# Mutating a minibinder against a nucleotide pyrophosphohydrolase

The target was a nucleotide pyrophosphohydrolase, or possibly one domain of it. The site lay mainly along its N-terminal helix, a hydrophobic strip bordered by charged side chains.

Target sequence: MNVSEFQLMMRVIYYEKDLGRGAQGTLNRLRDEVEELREAISAGPGEAISEELADVLAWLASLANIVGMDLERAAMMKYDNACPRCASSPCKCI

Starting minibinder, 90 residues: SPSFLAQVTDEDMAALYWLFGLDAEGNEEFLRALLQNELVDGEARAAIEAILETLRTDPKRGIREARMFYPRHILKFSDFYQAEYRRANQ

Here is the predicted structure of the unmutated complex.
């Protein structure tokens, strides 16, 4: 499964609920989940980190559905095997 | 050129919503009907048969596996998904 297919799955499961929240409401949920990930990392290695990473990705995909963007395409349009700022891999930006 | 998600129509979404509402028996019935479709290749056949086995032995897991299959193959099986959705909801 790739990112666009995962995003479609999130659209099937959550789009109606996310539409009710709107873009700002969905973004607020994403921010909360990033804080959950921060807490999981602070607690050290464990299953919670994997679960919070999955939840962060799901909220990001849901946000992309609400704002009408293909997340995989947006990423690939910007990142083409090098830093989009300095064109280097590895990145040479200071 | 249109992205994957841009090619997914409202009719496709309606069919996917319906498919995600199926219980284990509904998924089994749908997947057995899909196996008769001329567009099913050897890889898709093997995936469907594996899901059908899982549906018999672990219904909750089988439903999750079916829900991964349906959106992944939407562009290939769009016409079949929509036809079965309309038949079931008319």
């Amino acid at each position: 499964m790739n990112v666009s297919e995962f995003q479609l799955m999130m659209r099937v499961i959550y789009y109606e609920k996310d539409l009710g929240r709107g873009a700002q409401g969905t973004l607020n949920r994403l921010r909360d989940e990033v804080e959950e990930l921060r807490e999981a990392i602070s607690a050290g290695p464990g299953e919670a980190i994997s679960e919070e990473l999955a939840d962060v990705l799901a909220w990001l995909a849901s946000l992309a559905n609400i704002v009408g963007m293909d997340l995989e395409r947006a990423a690939m349009m910007k990142y083409d095997n090098a830093c989009p700022r300095c064109a280097s891999s590895p990145c040479k930006c200071i | 050129s249109p992205s994957f998600l841009a090619q997914v129509t409202d009719e496709d979404m309606a069919a996917l919503y319906w498919l995600f509402g199926l219980d284990a028996e509904g998924n089994e019935e749908f997947l057995r009907a899909l196996l008769q479709n001329e567009l099913v290749d050897g890889e898709a056949r093997a995936a469907i048969e594996a899901i059908l086995e899982t549906l018999r032995t672990d219904p909750k897991r089988g439903i999750r596996e079916a829900r991964m299959f349906y959106p992944r193959h939407i562009l290939k099986f769009s016409d079949f998904y929509q036809a079965e959705y309309r038949r079931a909801n008319q």

All structures and binding effects described here were predicted computationally, not measured in experiments.

In the starting design, the binder's N-terminal loop and its first and fourth helices gathered around target Leu8, Met9 and Val12, with target Glu5, Arg11 and Asp70 at the margins. Each new design was built from, and compared with, the best so far, called the incumbent. All mutations were in the binder.

## 1. Positions 3 and 4

Mutating serine 3 to arginine and phenylalanine 4 to tyrosine gave a predicted loss. In the incumbent, Ser3 hydrogen-bonded to target Asp70, and Phe4 lay against target Ser4, Glu5 and Leu8. The mutant could not be placed reliably on the target, so its contacts offered no explanation.

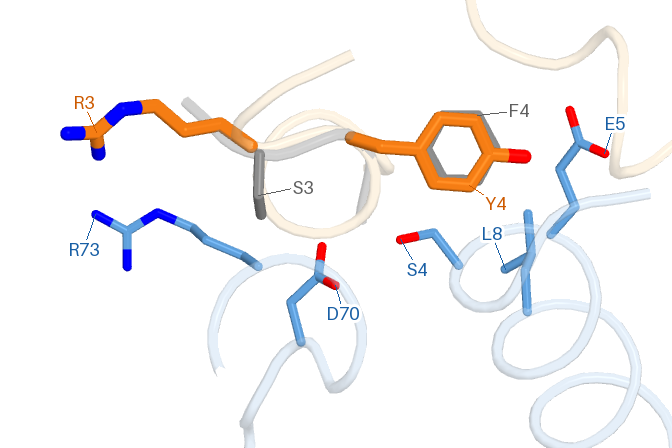
Serine 3 to arginine and phenylalanine 4 to tyrosine, with old side chains in gray, new ones in orange, and target residues including Leu8 and Asp70 in blue. Dashes in these pictures mark polar contacts in a single prediction; a bond that most other predictions lack is treated as absent in the text.

## 2. Positions 13 and 71

Methionine 13 to valine with proline 71 to isoleucine gave a predicted gain, and both were kept. Val13 retained only target Arg11, giving up Leu8 and Val12, while Ile71 added target Glu5 to the proline's contacts with Leu8 and Met9. Elsewhere, binder Asp10 formed a salt bridge with target Arg11, and binder Met68 and Arg72 reached target Met9 and Met1, respectively. Removing a proline may have steadied the fourth helix, but neither mutation was tested alone.

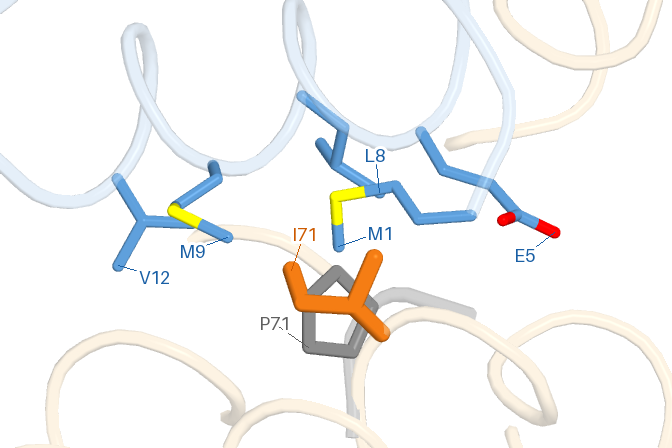
Proline 71 to isoleucine beside target Glu5, Leu8 and Met9.

## 3. Position 68

On its own, methionine 68 to threonine produced a predicted gain and joined the incumbent. Methionine had touched target Met1 and Met9, whereas threonine touched only Met1. The contacts did not explain the improvement, though a short side chain may have been easier to accommodate there.

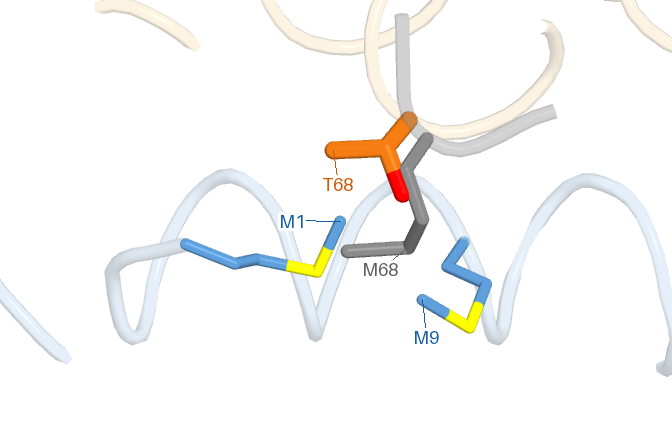
Methionine 68 to threonine near target Met1 and Met9.

## 4. Positions 3, 13 and 68

Serine 3 to asparagine, valine 13 to glutamate and threonine 68 to leucine together brought a predicted loss. Asn3 dropped the hydrogen bond to target Asp70, binder Ser1 lost its backbone hydrogen bond to target Arg73, and Leu68 still met target Met1. Glu13 formed a salt bridge with target Arg11 while binder Asp10 lost its own, suggesting that the two acids competed for one partner.

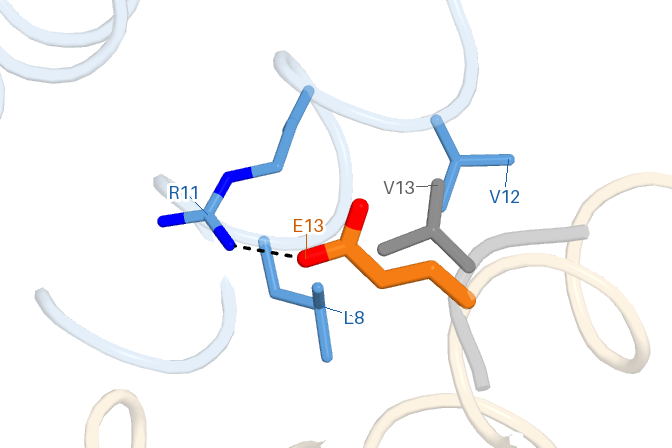
Valine 13 to glutamate with target Leu8, Arg11 and Val12.

## 5. Positions 1, 5 and 13

This design combined serine 1 to threonine, leucine 5 to glycine and valine 13 to leucine, for a predicted loss. Positions 1 and 13 kept their partners. Leu5 had rested on target Gln7, Leu8 and Asp70, but glycine only grazed Asp70. Binder Ser3 and Asp10 also lost their polar links to the target. Stripping away the leucine side chain plausibly loosened the loop.

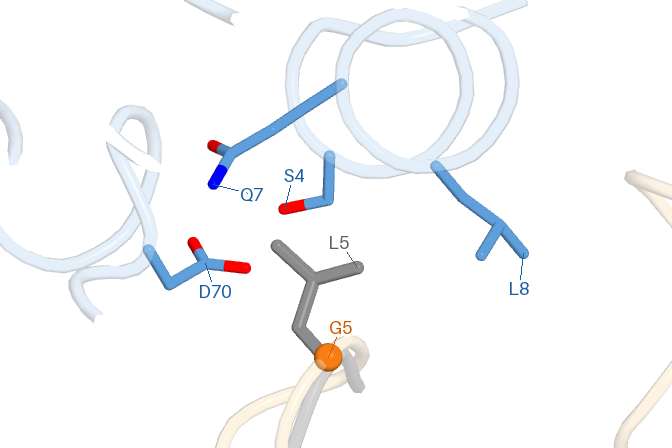
Leucine 5 to glycine opposite target Gln7, Leu8 and Asp70.

## 6. Positions 3, 17 and 74

Serine 3 to threonine, tyrosine 17 to arginine and isoleucine 74 to valine yielded a predicted gain, and all three were carried forward. Where tyrosine had only brushed target Val12, arginine packed against it, hydrogen-bonded to the backbone of target Arg11 and Val12, and formed a salt bridge with target Glu16. Its long stem and charged tip suited this boundary between nonpolar and polar surface, making it the likeliest contributor. Thr3 kept the bond to target Asp70, Val74 stayed marginal, and binder Ser1 released target Arg73.

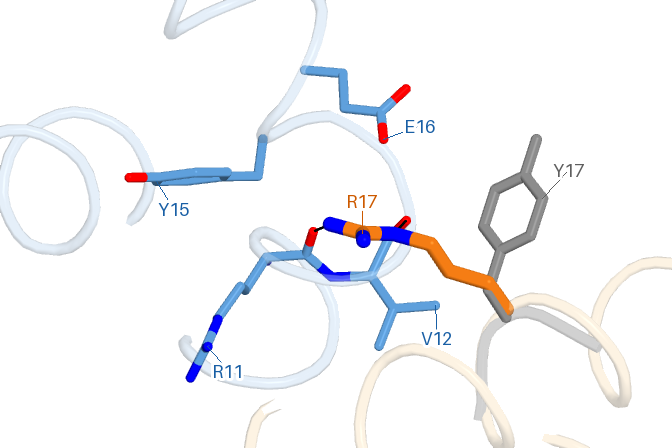
Tyrosine 17 to arginine among target Arg11, Val12, Tyr15 and Glu16.

## 7. Position 20

Changing just phenylalanine 20 to isoleucine led to a predicted loss. The ring had spanned target Val12 and Ile13, but isoleucine reached only Val12. A new contact between binder Val13 and target Val12 did not compensate. The position apparently needed the ring's breadth as well as its hydrophobicity.

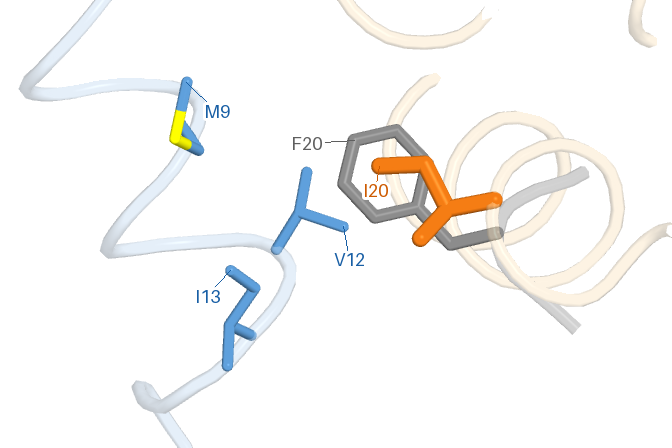
Phenylalanine 20 to isoleucine facing target Met9, Val12 and Ile13.

## 8. Positions 16 and 17

With leucine 16 to glutamate and arginine 17 to glutamate, the predicted loss was large. No dependable binding geometry emerged. Leu16 had covered target Leu8 and Val12, and Arg17 had paired with target Glu16, so the old arrangement would presumably have pressed one carboxylate onto hydrophobic surface and put another near a like charge.

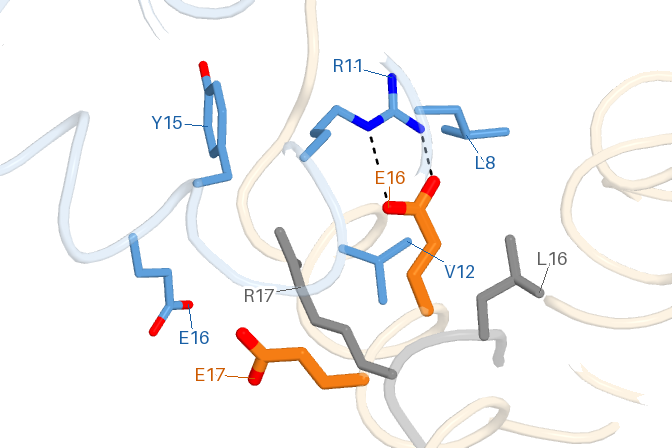
Leucine 16 to glutamate and arginine 17 to glutamate, with target Leu8, Val12 and Glu16.

## 9. Positions 27, 44 and 79

Asparagine 27 to glutamine, alanine 44 to glutamate and aspartate 79 to alanine left the prediction essentially unchanged, and were not kept. None of these positions engaged the target consistently before or after, which fitted the neutral result.

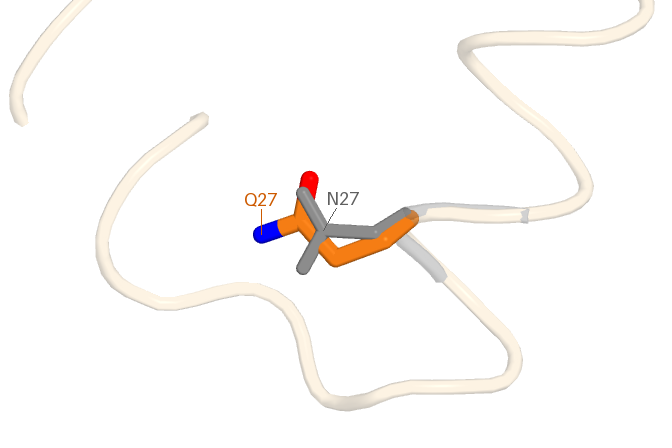
Asparagine 27 to glutamine, with no target residue near enough to show.

## 10. Positions 5, 17 and 20

Leucine 5 to serine, arginine 17 to tyrosine and phenylalanine 20 to methionine caused a large predicted loss. Ser5 let go of the target, Tyr17 kept target Val12 without arginine's polar bonds, and Met20 merely skimmed target Met9 and Val12. The binder shifted, its Pro2 meeting target Asp70, Ala74 and Met77 while its Thr3 and Phe4 lost contacts. Weakening the loop and first helix together probably allowed that movement.

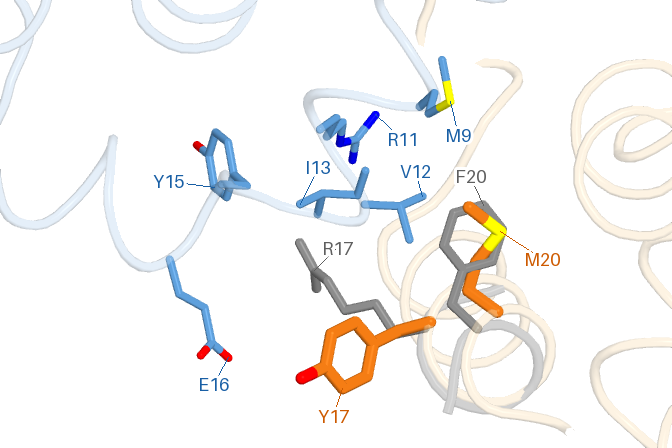
Arginine 17 to tyrosine and phenylalanine 20 to methionine near target Val12, Ile13 and Glu16.

## 11. Positions 4 and 20

Pairing phenylalanine 4 to serine with phenylalanine 20 to isoleucine resulted in a large predicted loss. The serine held none of the ring's contacts with target Ser4, Glu5 and Leu8, and Ile20 again missed target Ile13. Binder Thr3 and Ile71 also lost target Asp70 and Met9, respectively. Since Ile20 alone had cost less in design 7, the comparison pointed to Phe4 as an anchor.

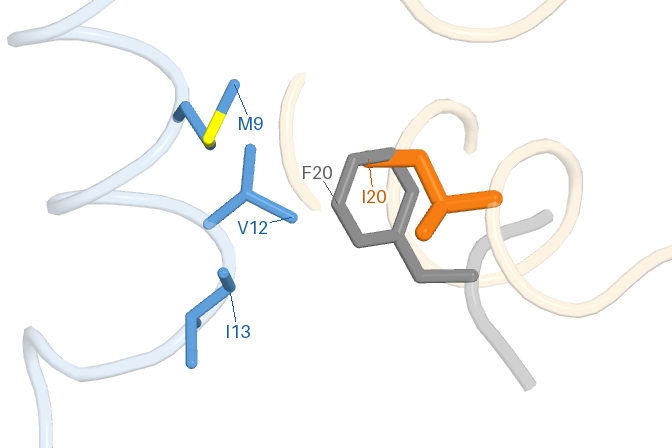
Phenylalanine 20 to isoleucine alongside target Met9, Val12 and Ile13.

## 12. Position 71

Isoleucine 71 to valine came out as a predicted loss. Valine still touched target Glu5 and Leu8 but no longer Met9. Both side chains are hydrophobic and beta-branched, so the reach of one extra carbon seemed to matter.

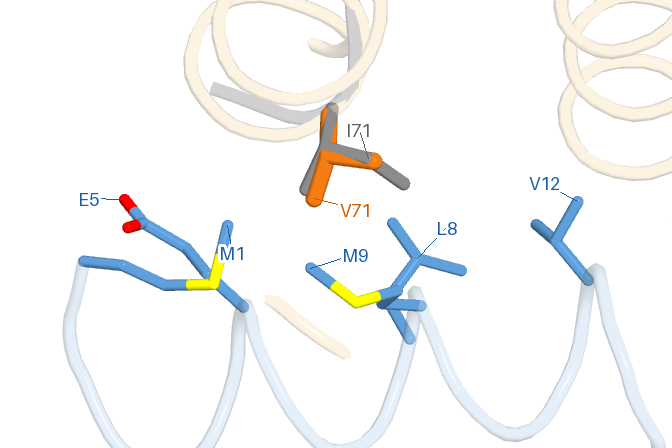
Isoleucine 71 to valine next to target Glu5, Leu8 and Met9.

## 13. Positions 8, 17 and 68

Valine 8 to glycine, arginine 17 to glycine and threonine 68 to phenylalanine added up to a large predicted loss. Binder position 8 lost target Leu8, and Gly17 kept only a faint touch on target Val12. Although Phe68 reached target Met9 as well as Met1, the binder moved and its Thr3 and Phe4 shed contacts. Besides removing side chains, the glycines may have made the loop and helix more flexible.

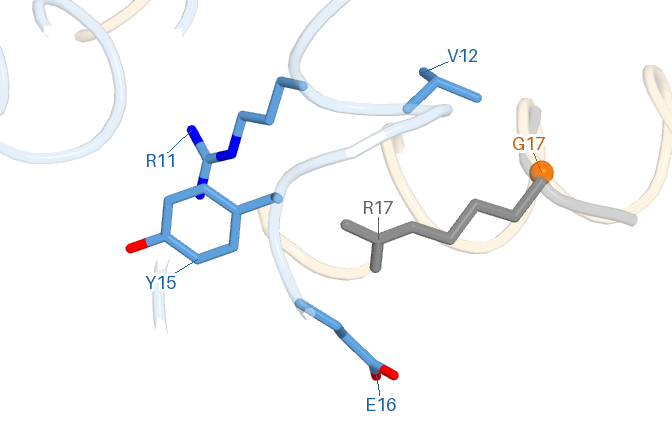
Arginine 17 to glycine across from target Arg11, Val12 and Glu16.

## 14. Positions 16, 20 and 68

For leucine 16 to valine, phenylalanine 20 to aspartate and threonine 68 to valine, the result was a predicted loss. Val16 held target Val12 but lost Leu8, Asp20 scarcely reached target Val12, and Val68 preserved the contact with target Met1. Thinner coverage of the hydrophobic strip was the probable cause.

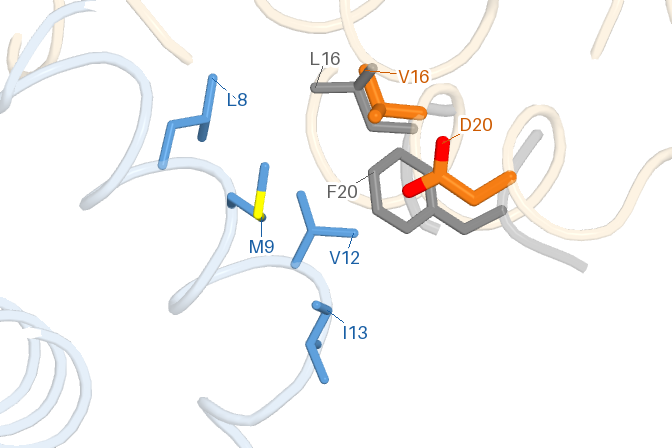
Leucine 16 to valine and phenylalanine 20 to aspartate, with target Leu8, Val12 and Ile13.

## 15. Positions 10, 20 and 72

Aspartate 10 to tyrosine, phenylalanine 20 to asparagine and arginine 72 to lysine registered a predicted loss. Uncharged Tyr10 could not replace the salt bridge to target Arg11, and Asn20 made only glancing contact with target Val12. Lys72 stayed against target Glu5. Binder Val13 traded target Arg11 for Val12, against which binder Arg17 stopped packing. The missing bridge, the missing ring or both could have been responsible.

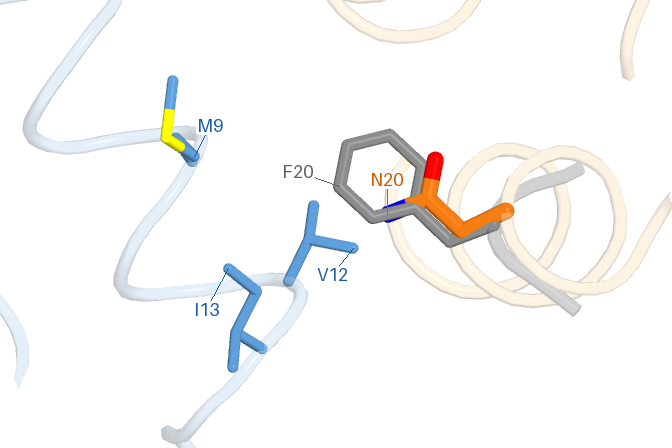
Phenylalanine 20 to asparagine by target Met9, Val12 and Ile13.

## 16. Positions 8 and 72

The design with valine 8 to leucine and arginine 72 to histidine showed a predicted loss. The new leucine still met target Leu8, and His72 even added a hydrogen bond to target Glu5. However, binder Arg17 lost its hydrogen bonds to the target backbone and its packing against Val12, an indirect cost that may have outweighed the new bond.

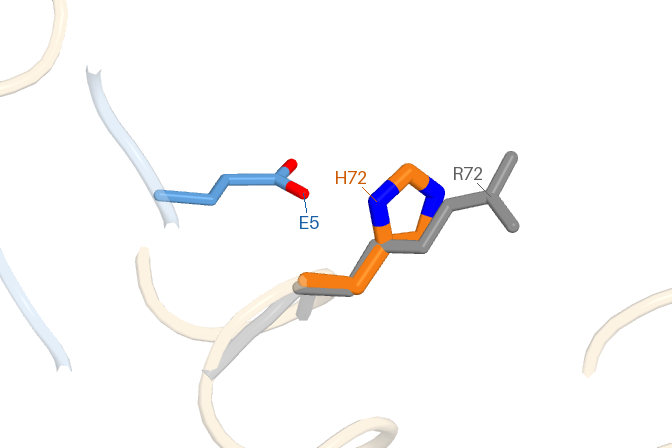
Arginine 72 to histidine beside target Glu5.

## 17. Positions 3 and 5

Threonine 3 to asparagine plus leucine 5 to phenylalanine gave a large predicted loss. Asn3 exchanged the bond to target Asp70 for a light touch on target Arg73. Phe5 kept all of leucine's partners, but binder Phe4, Val8 and Arg17 lost packing with target Glu5, Leu8 and Val12, respectively. The bulkier ring may have displaced its neighbors, though its effect could not be separated from that of Asn3.

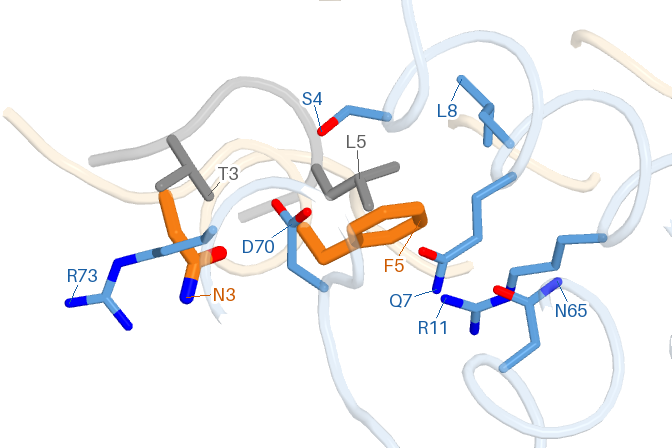
Threonine 3 to asparagine and leucine 5 to phenylalanine around target Gln7, Leu8, Asp70 and Arg73.

## The best design and what the predictions favored

Design 6 finished as the best, a large predicted gain over the start. It carried serine 3 to threonine, methionine 13 to valine, tyrosine 17 to arginine, methionine 68 to threonine, proline 71 to isoleucine and isoleucine 74 to valine.

Final sequence: SPTFLAQVTDEDVAALRWLFGLDAEGNEEFLRALLQNELVDGEARAAIEAILETLRTDPKRGIREARTFYIRHVLKFSDFYQAEYRRANQ

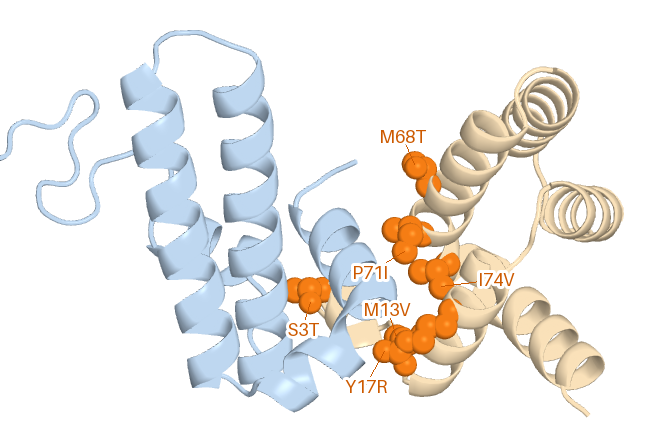
The final complex, with the target in pale blue, the binder in pale orange, and side chains that differ from the start as orange spheres.

The predictions favored well-fitted hydrophobic side chains over target Leu8, Met9, Val12 and Ile13, supplied by binder Phe4, Leu5, Val8, Leu16, Phe20 and Ile71. Single mutations supported phenylalanine over isoleucine at 20, isoleucine over valine at 71, and threonine over methionine at 68.

Around that core, they favored matched polar partners: a small hydroxyl side chain at 3 for target Asp70, aspartate at 10 for target Arg11, and arginine at 17 for target Glu16 and the nearby backbone. Those preferences rested on combined mutations and were less certain.

The changes to avoid, going by the predictions, were glycine, small polar residues or acids at the hydrophobic positions, an acid facing target Glu16, and probably extra bulk at binder positions 5 and 8.